Thioredoxin domain-containing protein 17 is a small thioredoxin-fold protein of amniotes. The target sequence is: MARYEEVRVSGFEEFNRTVEQHDGKTIFAYFTGSKDAEGKSWCPDCVLAEPVVREGLKHISEGCVFIYCQVGEKPYWKDPNNDFRKKLKVTAVPTLLKYGTPQKLVESECLQASLVEMLFSED

The site lies near its C-terminus, where leucine and methionine side chains form a hydrophobic patch bordered by polar residues and exposed backbone. The starting design, a helical minibinder of 71 residues, is: GLIAELDEWLRRLRRVPELPPEERRRRFEELRRELDELARRMRARFGDDPAIEWLIKKARAKGEKARAANQ

This is the structural model for those sequences.
């Protein structure tokens, strides 16, 4: 049942530290608009995609890491010089990717259940 | 869109084992032809995007594995 480790982070610095702490492991990351104190996200598409991503996680391989990353507030996210855009080339939310590879799904692609399953599945 | 069409194609591929064995071969051939055409359209629309090429390649591999497993 617990075949993978989930780490919840906020902002680029926490994300980067988590990646460094799990060097050598297969890492998947979900980038989502941050939630306010009431738990409300500024990113409606991210909210719609999250349950699809959660269902796909059932197909993840043993020993993998899944990072749930809130990217920050909307003004920060819209700044073209933010660290996600500059350093990770993550330019859309939601984005689901396999870290260090070109394997990614962006925006409405994250709503496609079979594609999400395929991303988490090994070949 | 094309991405949603690929998602539906994968869903249909997953359901082939629900068919009577005598119908599966024809369905796999139909799905193979459909994926070839979908891949052509995706490449025309999206060009040499590595994420798109990964999607096509992995879908094709899944199709071949499913066909081999259900003969």
């Amino acid at each position: 049942m617990a075949r993978y480790e989930e780490v919840r982070v906020s902002g680029f610095e926490e994300f980067n530290r988590t990646v460094e702490q799990h060097d050598g492991k297969t890492i998947f990351a979900y980038f989502t608009g941050s939630k306010d104190a009431e738990g409300k996200s500024w990113c409606p598409d991210c909210v719609l995609a999250e349950p699809v991503v959660r269902e796909g996680l059932k197909h993840i391989s043993e020993g993998c890491v899944f990072i749930y990353c809130q990217v920050g507030e909307k003004p920060y996210w819209k700044d073209p010089n933010n660290d996600f855009r500059k350093k990770l080339k993550v330019t859309a939310v939601p984005t689901l990717l396999k870290y260090g590879t070109p394997q990614k799904l962006v925006e409405s692609e994250c709503l496609q259940a079979s594609l999400v399953e395929m991303l988490f599945s090994e070949d | 869109g094309l991405i949603a069409e690929l998602d539906e194609w994968l869903r249909r591929l997953r359901r082939v084992p629900e068919l009577p064995p005598e119908e599966r071969r024809r369905r796999f051939e139909e799905l193979r032809r459909e994926l070839d055409e979908l891949a052509r359209r995706m490449r025309a629309r999206f060009g040499d995007d590595p994420a798109i090429e990964w999607l096509i390649k992995k879908a094709r591999a899944k199709g071949e594995k499913a066909r081999a497993a259900n003969q």

All structures are computed, and each change in binding is a model's estimate of interface quality rather than a measurement. Each mutant derives from the incumbent, the best design so far. Mutations are always in the binder, and residues numbered 98 or higher belong to the target.

Ala51Gln lengthens a residue of binder helix 3 that rests against target Lys104. Predicted binding shows a large gain over the starting design, and the mutant becomes the incumbent. Gln51 hydrogen-bonds to Glu109 and the Lys104 backbone, while binder Leu10, Trp54 and Lys58 gain contacts and Pro50 leaves target Pro102. The polar side chain may help the whole binding face settle.

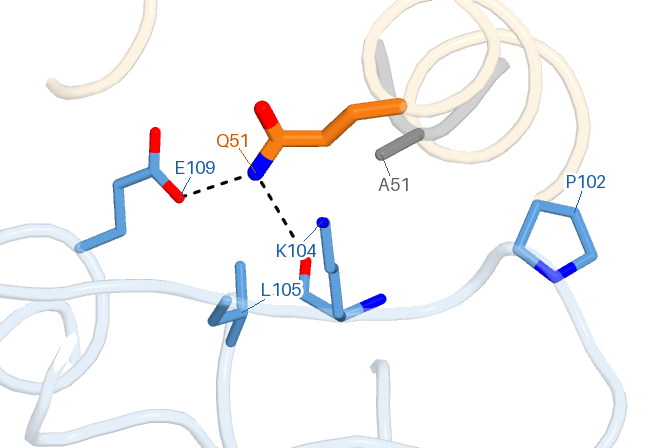
Ala51Gln is shown with the old side chain in gray, the new one in orange, and target Pro102, Lys104, Leu105 and Glu109 in blue. Only one of the repeated predictions is pictured each time, with dashes for its possible hydrogen bonds; the description keeps to bonds found in a majority of the models.

Ala4Asn alters a helix 1 residue that only grazes target Gln112. In silico, it should lower affinity sharply. Asn4 remains just as peripheral, and binder Lys62 gains a salt bridge to Glu117. These contacts do not explain the loss, though asparagine's low helix propensity might contribute.

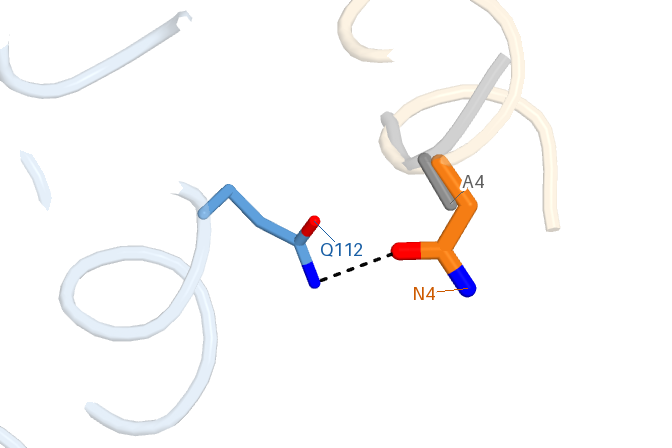
Ala4Asn is shown beside target Gln112.

Lys58Tyr replaces a helix 3 lysine that hydrogen-bonds to target Gln103 and the backbone of Met118, Leu119 and Ser121. It also lies against Met118 and pairs with Asp123, close to the like charge of Lys98. The mutant is predicted to bind far worse than the incumbent. It cannot be placed reliably, probably because a phenol cannot serve several acceptors as an ammonium group can.

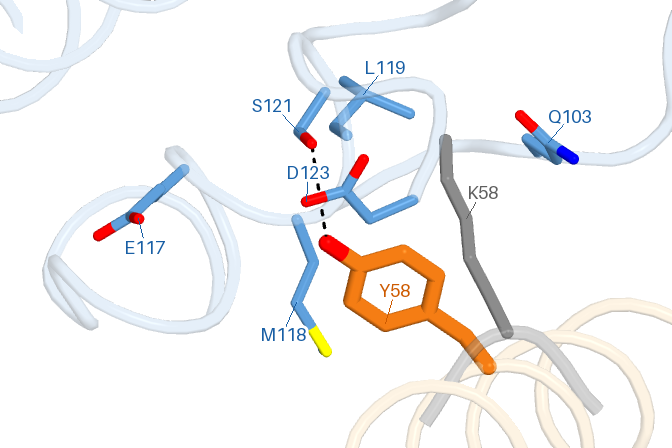
Lys58Tyr is shown with target Gln103, Met118, Leu119, Ser121 and Asp123.

Arg14Glu reverses a helix 1 charge paired with target Glu117, while Gln51Ala removes the amide bonded to Lys104 and Glu109. The computed result is a large loss of binding. Glu14 now faces a like charge, and Ala51 merely touches Lys104. Both mutations plausibly contribute, since alanine was already the poorer residue at position 51.

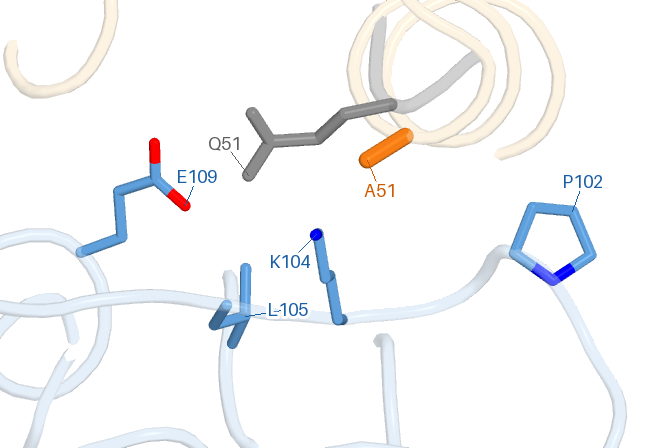
Gln51Ala is shown with target Pro102, Lys104, Leu105 and Glu109.

Gly63Ala adds a methyl group in helix 3, at a position without persistent target contact. In silico, it should leave affinity about the same, and it is not retained. Ala63 also stays clear of the target, so any helix stabilization apparently matters little to the interface.

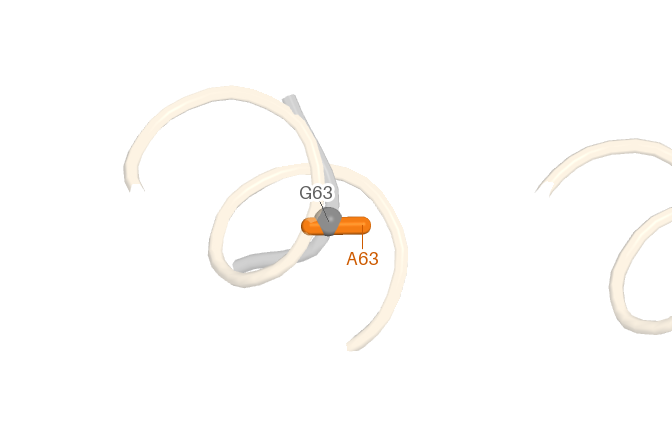
Gly63Ala is shown with no target residue near enough to draw.

Leu6Met in helix 1 and Lys62Leu in helix 3 change residues lying against target Leu115 and Met118, respectively. The double mutant is expected to bind about as well as the incumbent, which stays. Both contacts persist, suggesting some tolerance for other aliphatic chains. Binder Arg14 gains contacts with Ser114 and Glu117 while Gln51 loses its hydrogen bonds, changes that may offset each other.

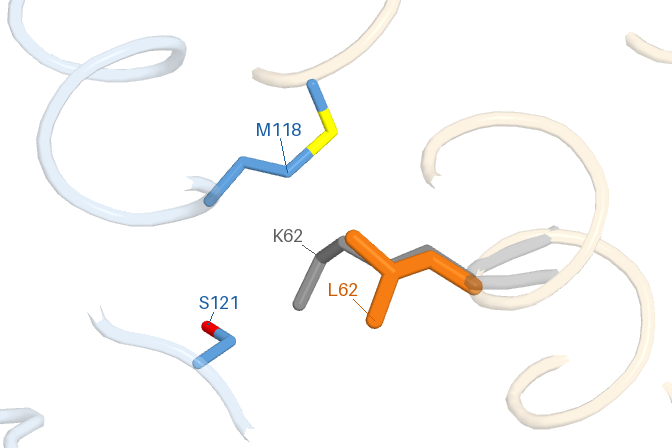
Lys62Leu is shown with target Met118 and Ser121.

Asp7Glu extends a helix 1 residue that touches target Gln112 and hydrogen-bonds to the Ser114 and Leu115 backbone; Gln51Thr shortens the partner of Lys104 and Glu109. Modelled binding falls far below the incumbent's. Glu7 bonds to Ser114 but loses the backbone bonds, and Thr51 switches to the Pro102 backbone. Glutamate may be too long here, although the two effects are not separated.

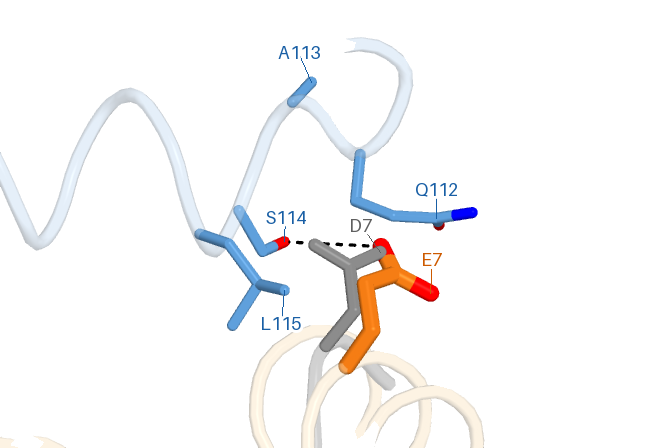
Asp7Glu is shown with target Gln112, Ala113, Ser114 and Leu115.

Arg11Lys conserves the charge of a helix 1 residue that brushes target Ser114. By computation, it should lower affinity. Lys11 makes the same marginal contact and binder Lys62 gains a salt bridge to Glu117, leaving the decline unexplained.

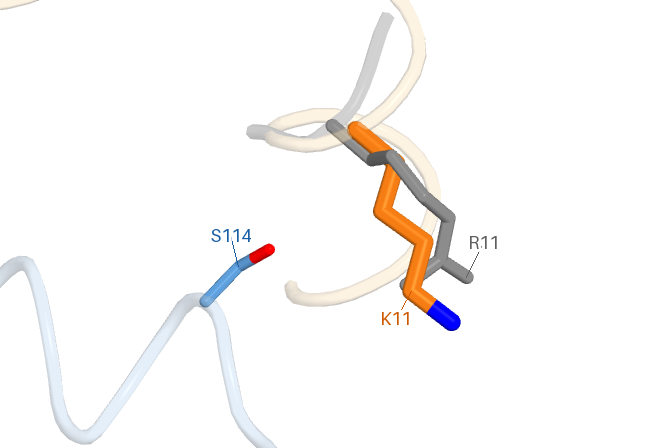
Arg11Lys is shown beside target Ser114.

Leu10Lys changes a helix 1 residue seated on target Ser114, Leu115 and Met118, and Leu55Ile changes a helix 3 residue skirting Leu105, Leu115 and Met118. The resulting binder is predicted to hold the target far less well than the incumbent. No dependable binding mode emerges. Placing a charge on the hydrophobic patch is a likely cause, but the β-branched isoleucine may also matter.

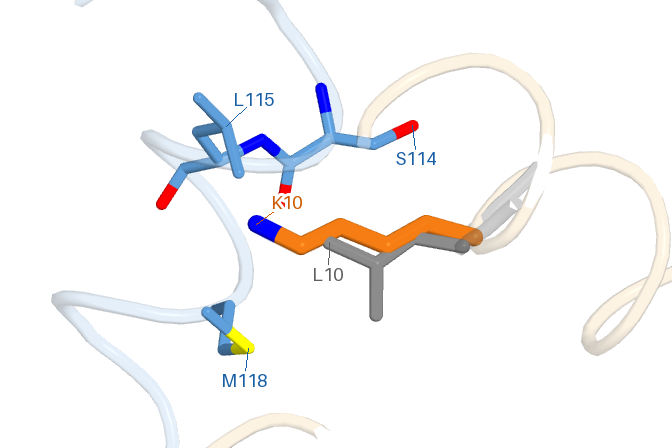
Leu10Lys is shown superposed on the earlier design's pose, with target Ser114, Leu115 and Met118.

Trp54Gln removes a helix 3 indole spanning target Gln103, Leu105, Met118 and Leu119. The prediction is a large loss of binding. The mutant's placement is uncertain, presumably because a smaller, polar side chain cannot cover this broad, mostly nonpolar surface.

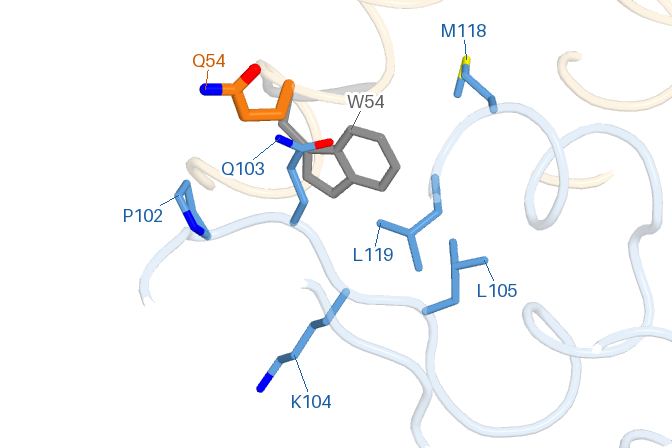
Trp54Gln is shown with target Gln103, Leu105, Met118 and Leu119.

Arg14Leu and Lys58Tyr together replace the partner of target Glu117 and the lysine bonded around Ser121. In silico, they should greatly weaken affinity. The complex has no well-defined arrangement. Because Lys58Tyr alone behaves similarly, little can be concluded about Leu14.

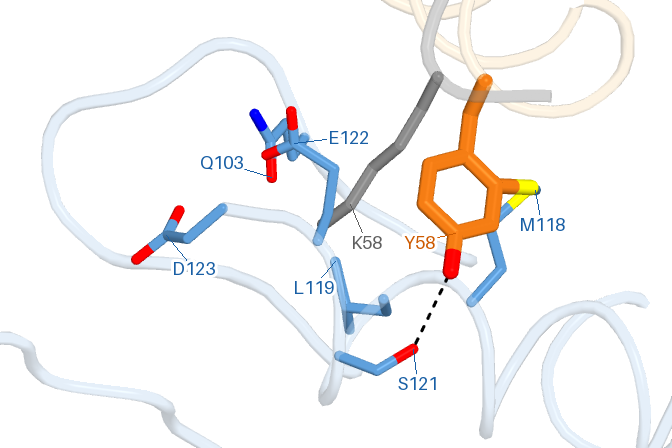
Lys58Tyr is shown with target Gln103, Met118, Leu119, Ser121, Glu122 and Asp123.

Lys58Met keeps a long, flexible chain where lysine meets target Met118, but removes the amine that bonds to Gln103, Asp123 and the nearby backbone. This binder is expected to attach far more weakly than the incumbent. It too lacks a reliable placement, suggesting that position 58 depends on its charged, hydrogen-bonding tip.

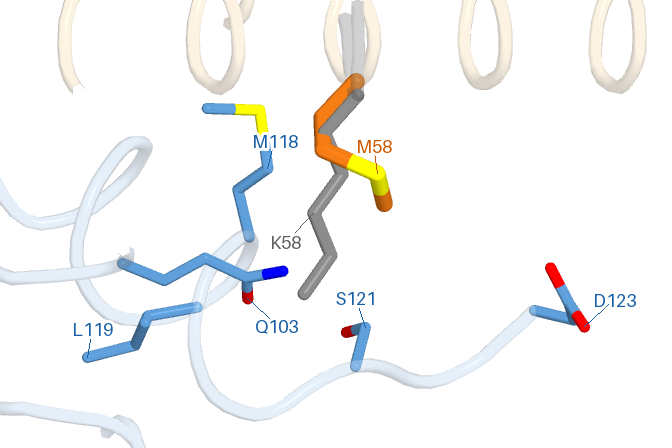
Lys58Met is shown with target Gln103, Met118, Leu119, Ser121 and Asp123.

Arg11His puts an imidazole where arginine lightly touches target Ser114. Computed binding drops steeply relative to the incumbent. His11 remains marginal, and binder Trp54 loses contact with Leu105. Local contacts do not reveal why arginine outperforms both lysine and histidine.

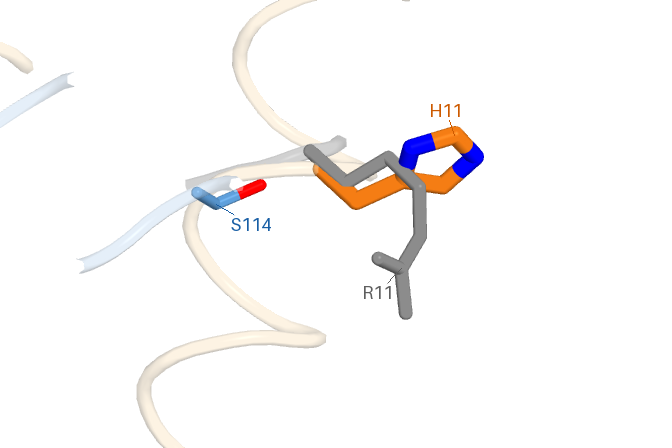
Arg11His is shown beside target Ser114.

Arg14Glu, now alone, reverses the charge that pairs with target Glu117. In silico, it should reduce affinity substantially. No trustworthy pose is obtained, consistent with a salt bridge giving way to repulsion between carboxylates.

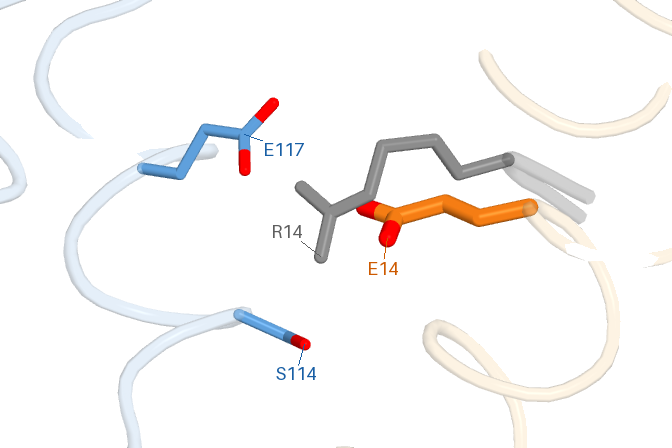
Arg14Glu is shown with target Ser114 and Glu117.

Asp7Pro replaces the carboxylate bonded to the backbone of target Ser114 and Leu115. The mutant is predicted to bind much worse than the incumbent. Pro7 touches Gln112 and Leu115 without those bonds, while binder Leu10 loses Leu115 and Gln51 loses Glu109. Proline offers no side-chain acceptor and may also distort helix 1.

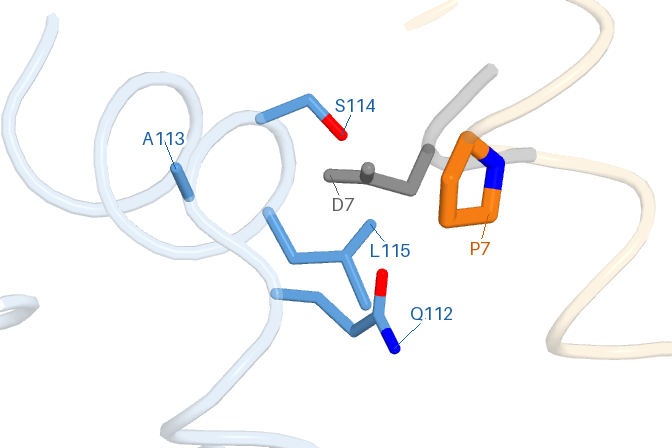
Asp7Pro is shown with target Gln112, Ala113, Ser114 and Leu115.

Leu55Met places an unbranched chain where leucine skims target Leu105, Leu115 and Met118. Modelled binding shows a gain, and the mutant, which retains Gln51, becomes the incumbent. Met55 makes only light contact with Lys104, Leu105, Glu109 and Met118, but binder Gln51 now rests on Lys104 and Trp54 reaches Pro102. Methionine's flexibility may let its neighbors fit more closely.

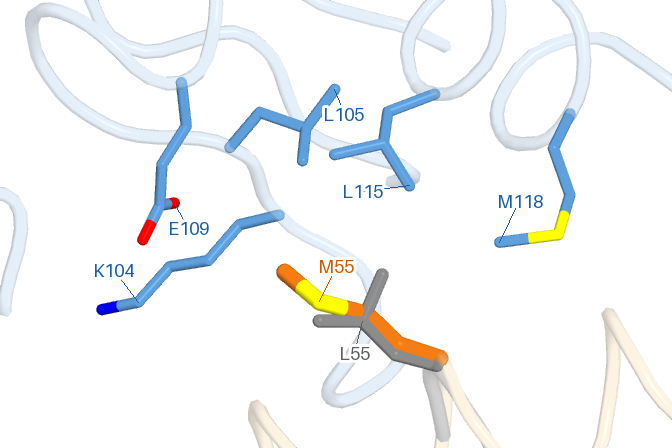
Leu55Met is shown with target Lys104, Leu105, Glu109, Leu115 and Met118.

Asp7Asn neutralizes the residue bonded to the target's Ser114 and Leu115 backbone, and Gln51Ser shortens one whose only steady contact is now with Lys104. In silico, the pair should raise affinity, and both mutations are retained. Asn7 keeps the backbone bonds and adds bonds to Gln112 and the Ala113 backbone, while Ser51 still touches Lys104. An amide that both donates and accepts hydrogen bonds may suit this spot, but neither mutation can be credited alone.

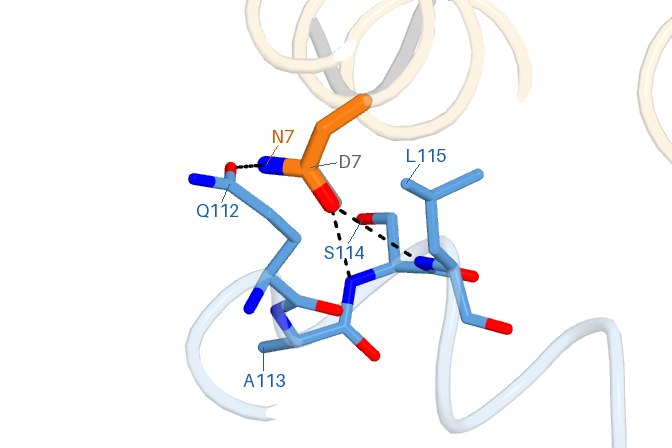
Asp7Asn is shown with target Gln112, Ala113, Ser114 and Leu115.

The best design overall carries Asp7Asn, Ala51Ser and Leu55Met relative to the start. It is predicted to bind far better than the starting design, with a confidently modelled interface. Its sequence is: GLIAELNEWLRRLRRVPELPPEERRRRFEELRRELDELARRMRARFGDDPSIEWMIKKARAKGEKARAANQ

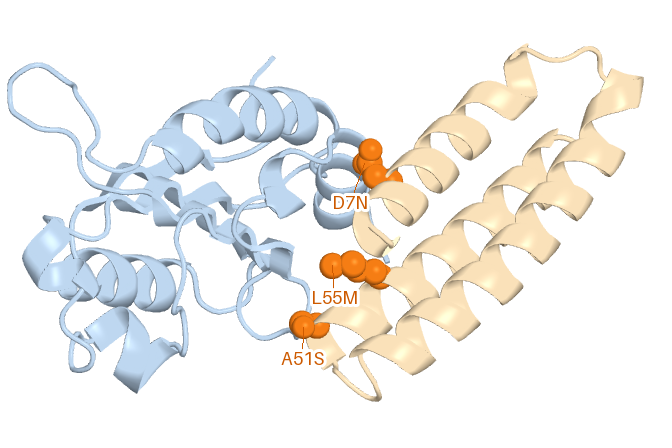
The final complex is shown with the target in pale blue, the binder in pale orange, and side chains that differ from the start as orange spheres.

The predictions favor a binder that covers target Leu105, Leu115, Met118 and Leu119 with a large aromatic residue at position 54 and aliphatic residues at 6 and 10, with the side chain at 62 also resting on Met118. Around this patch they favor a short hydrogen-bonding residue, asparagine or aspartate, at 7 for the backbone near Ser114, arginine at 14 for Glu117, and lysine at 58 for Gln103, Asp123 and the backbone near Ser121. Methionine is preferred to leucine at 55. At 51, glutamine improves on alanine, and serine serves alongside Asn7 and Met55.

The predictions disfavor an acid opposite Glu117, uncharged replacements for Lys58, a smaller polar residue for Trp54, and proline at 7. Glutamate at 7, lysine at 10, threonine at 51 and isoleucine at 55 are suspect, but appear only in double mutants. Ala4 and Arg11 are best kept, since the substitutions tried there weaken predicted binding even though both scarcely reach the target.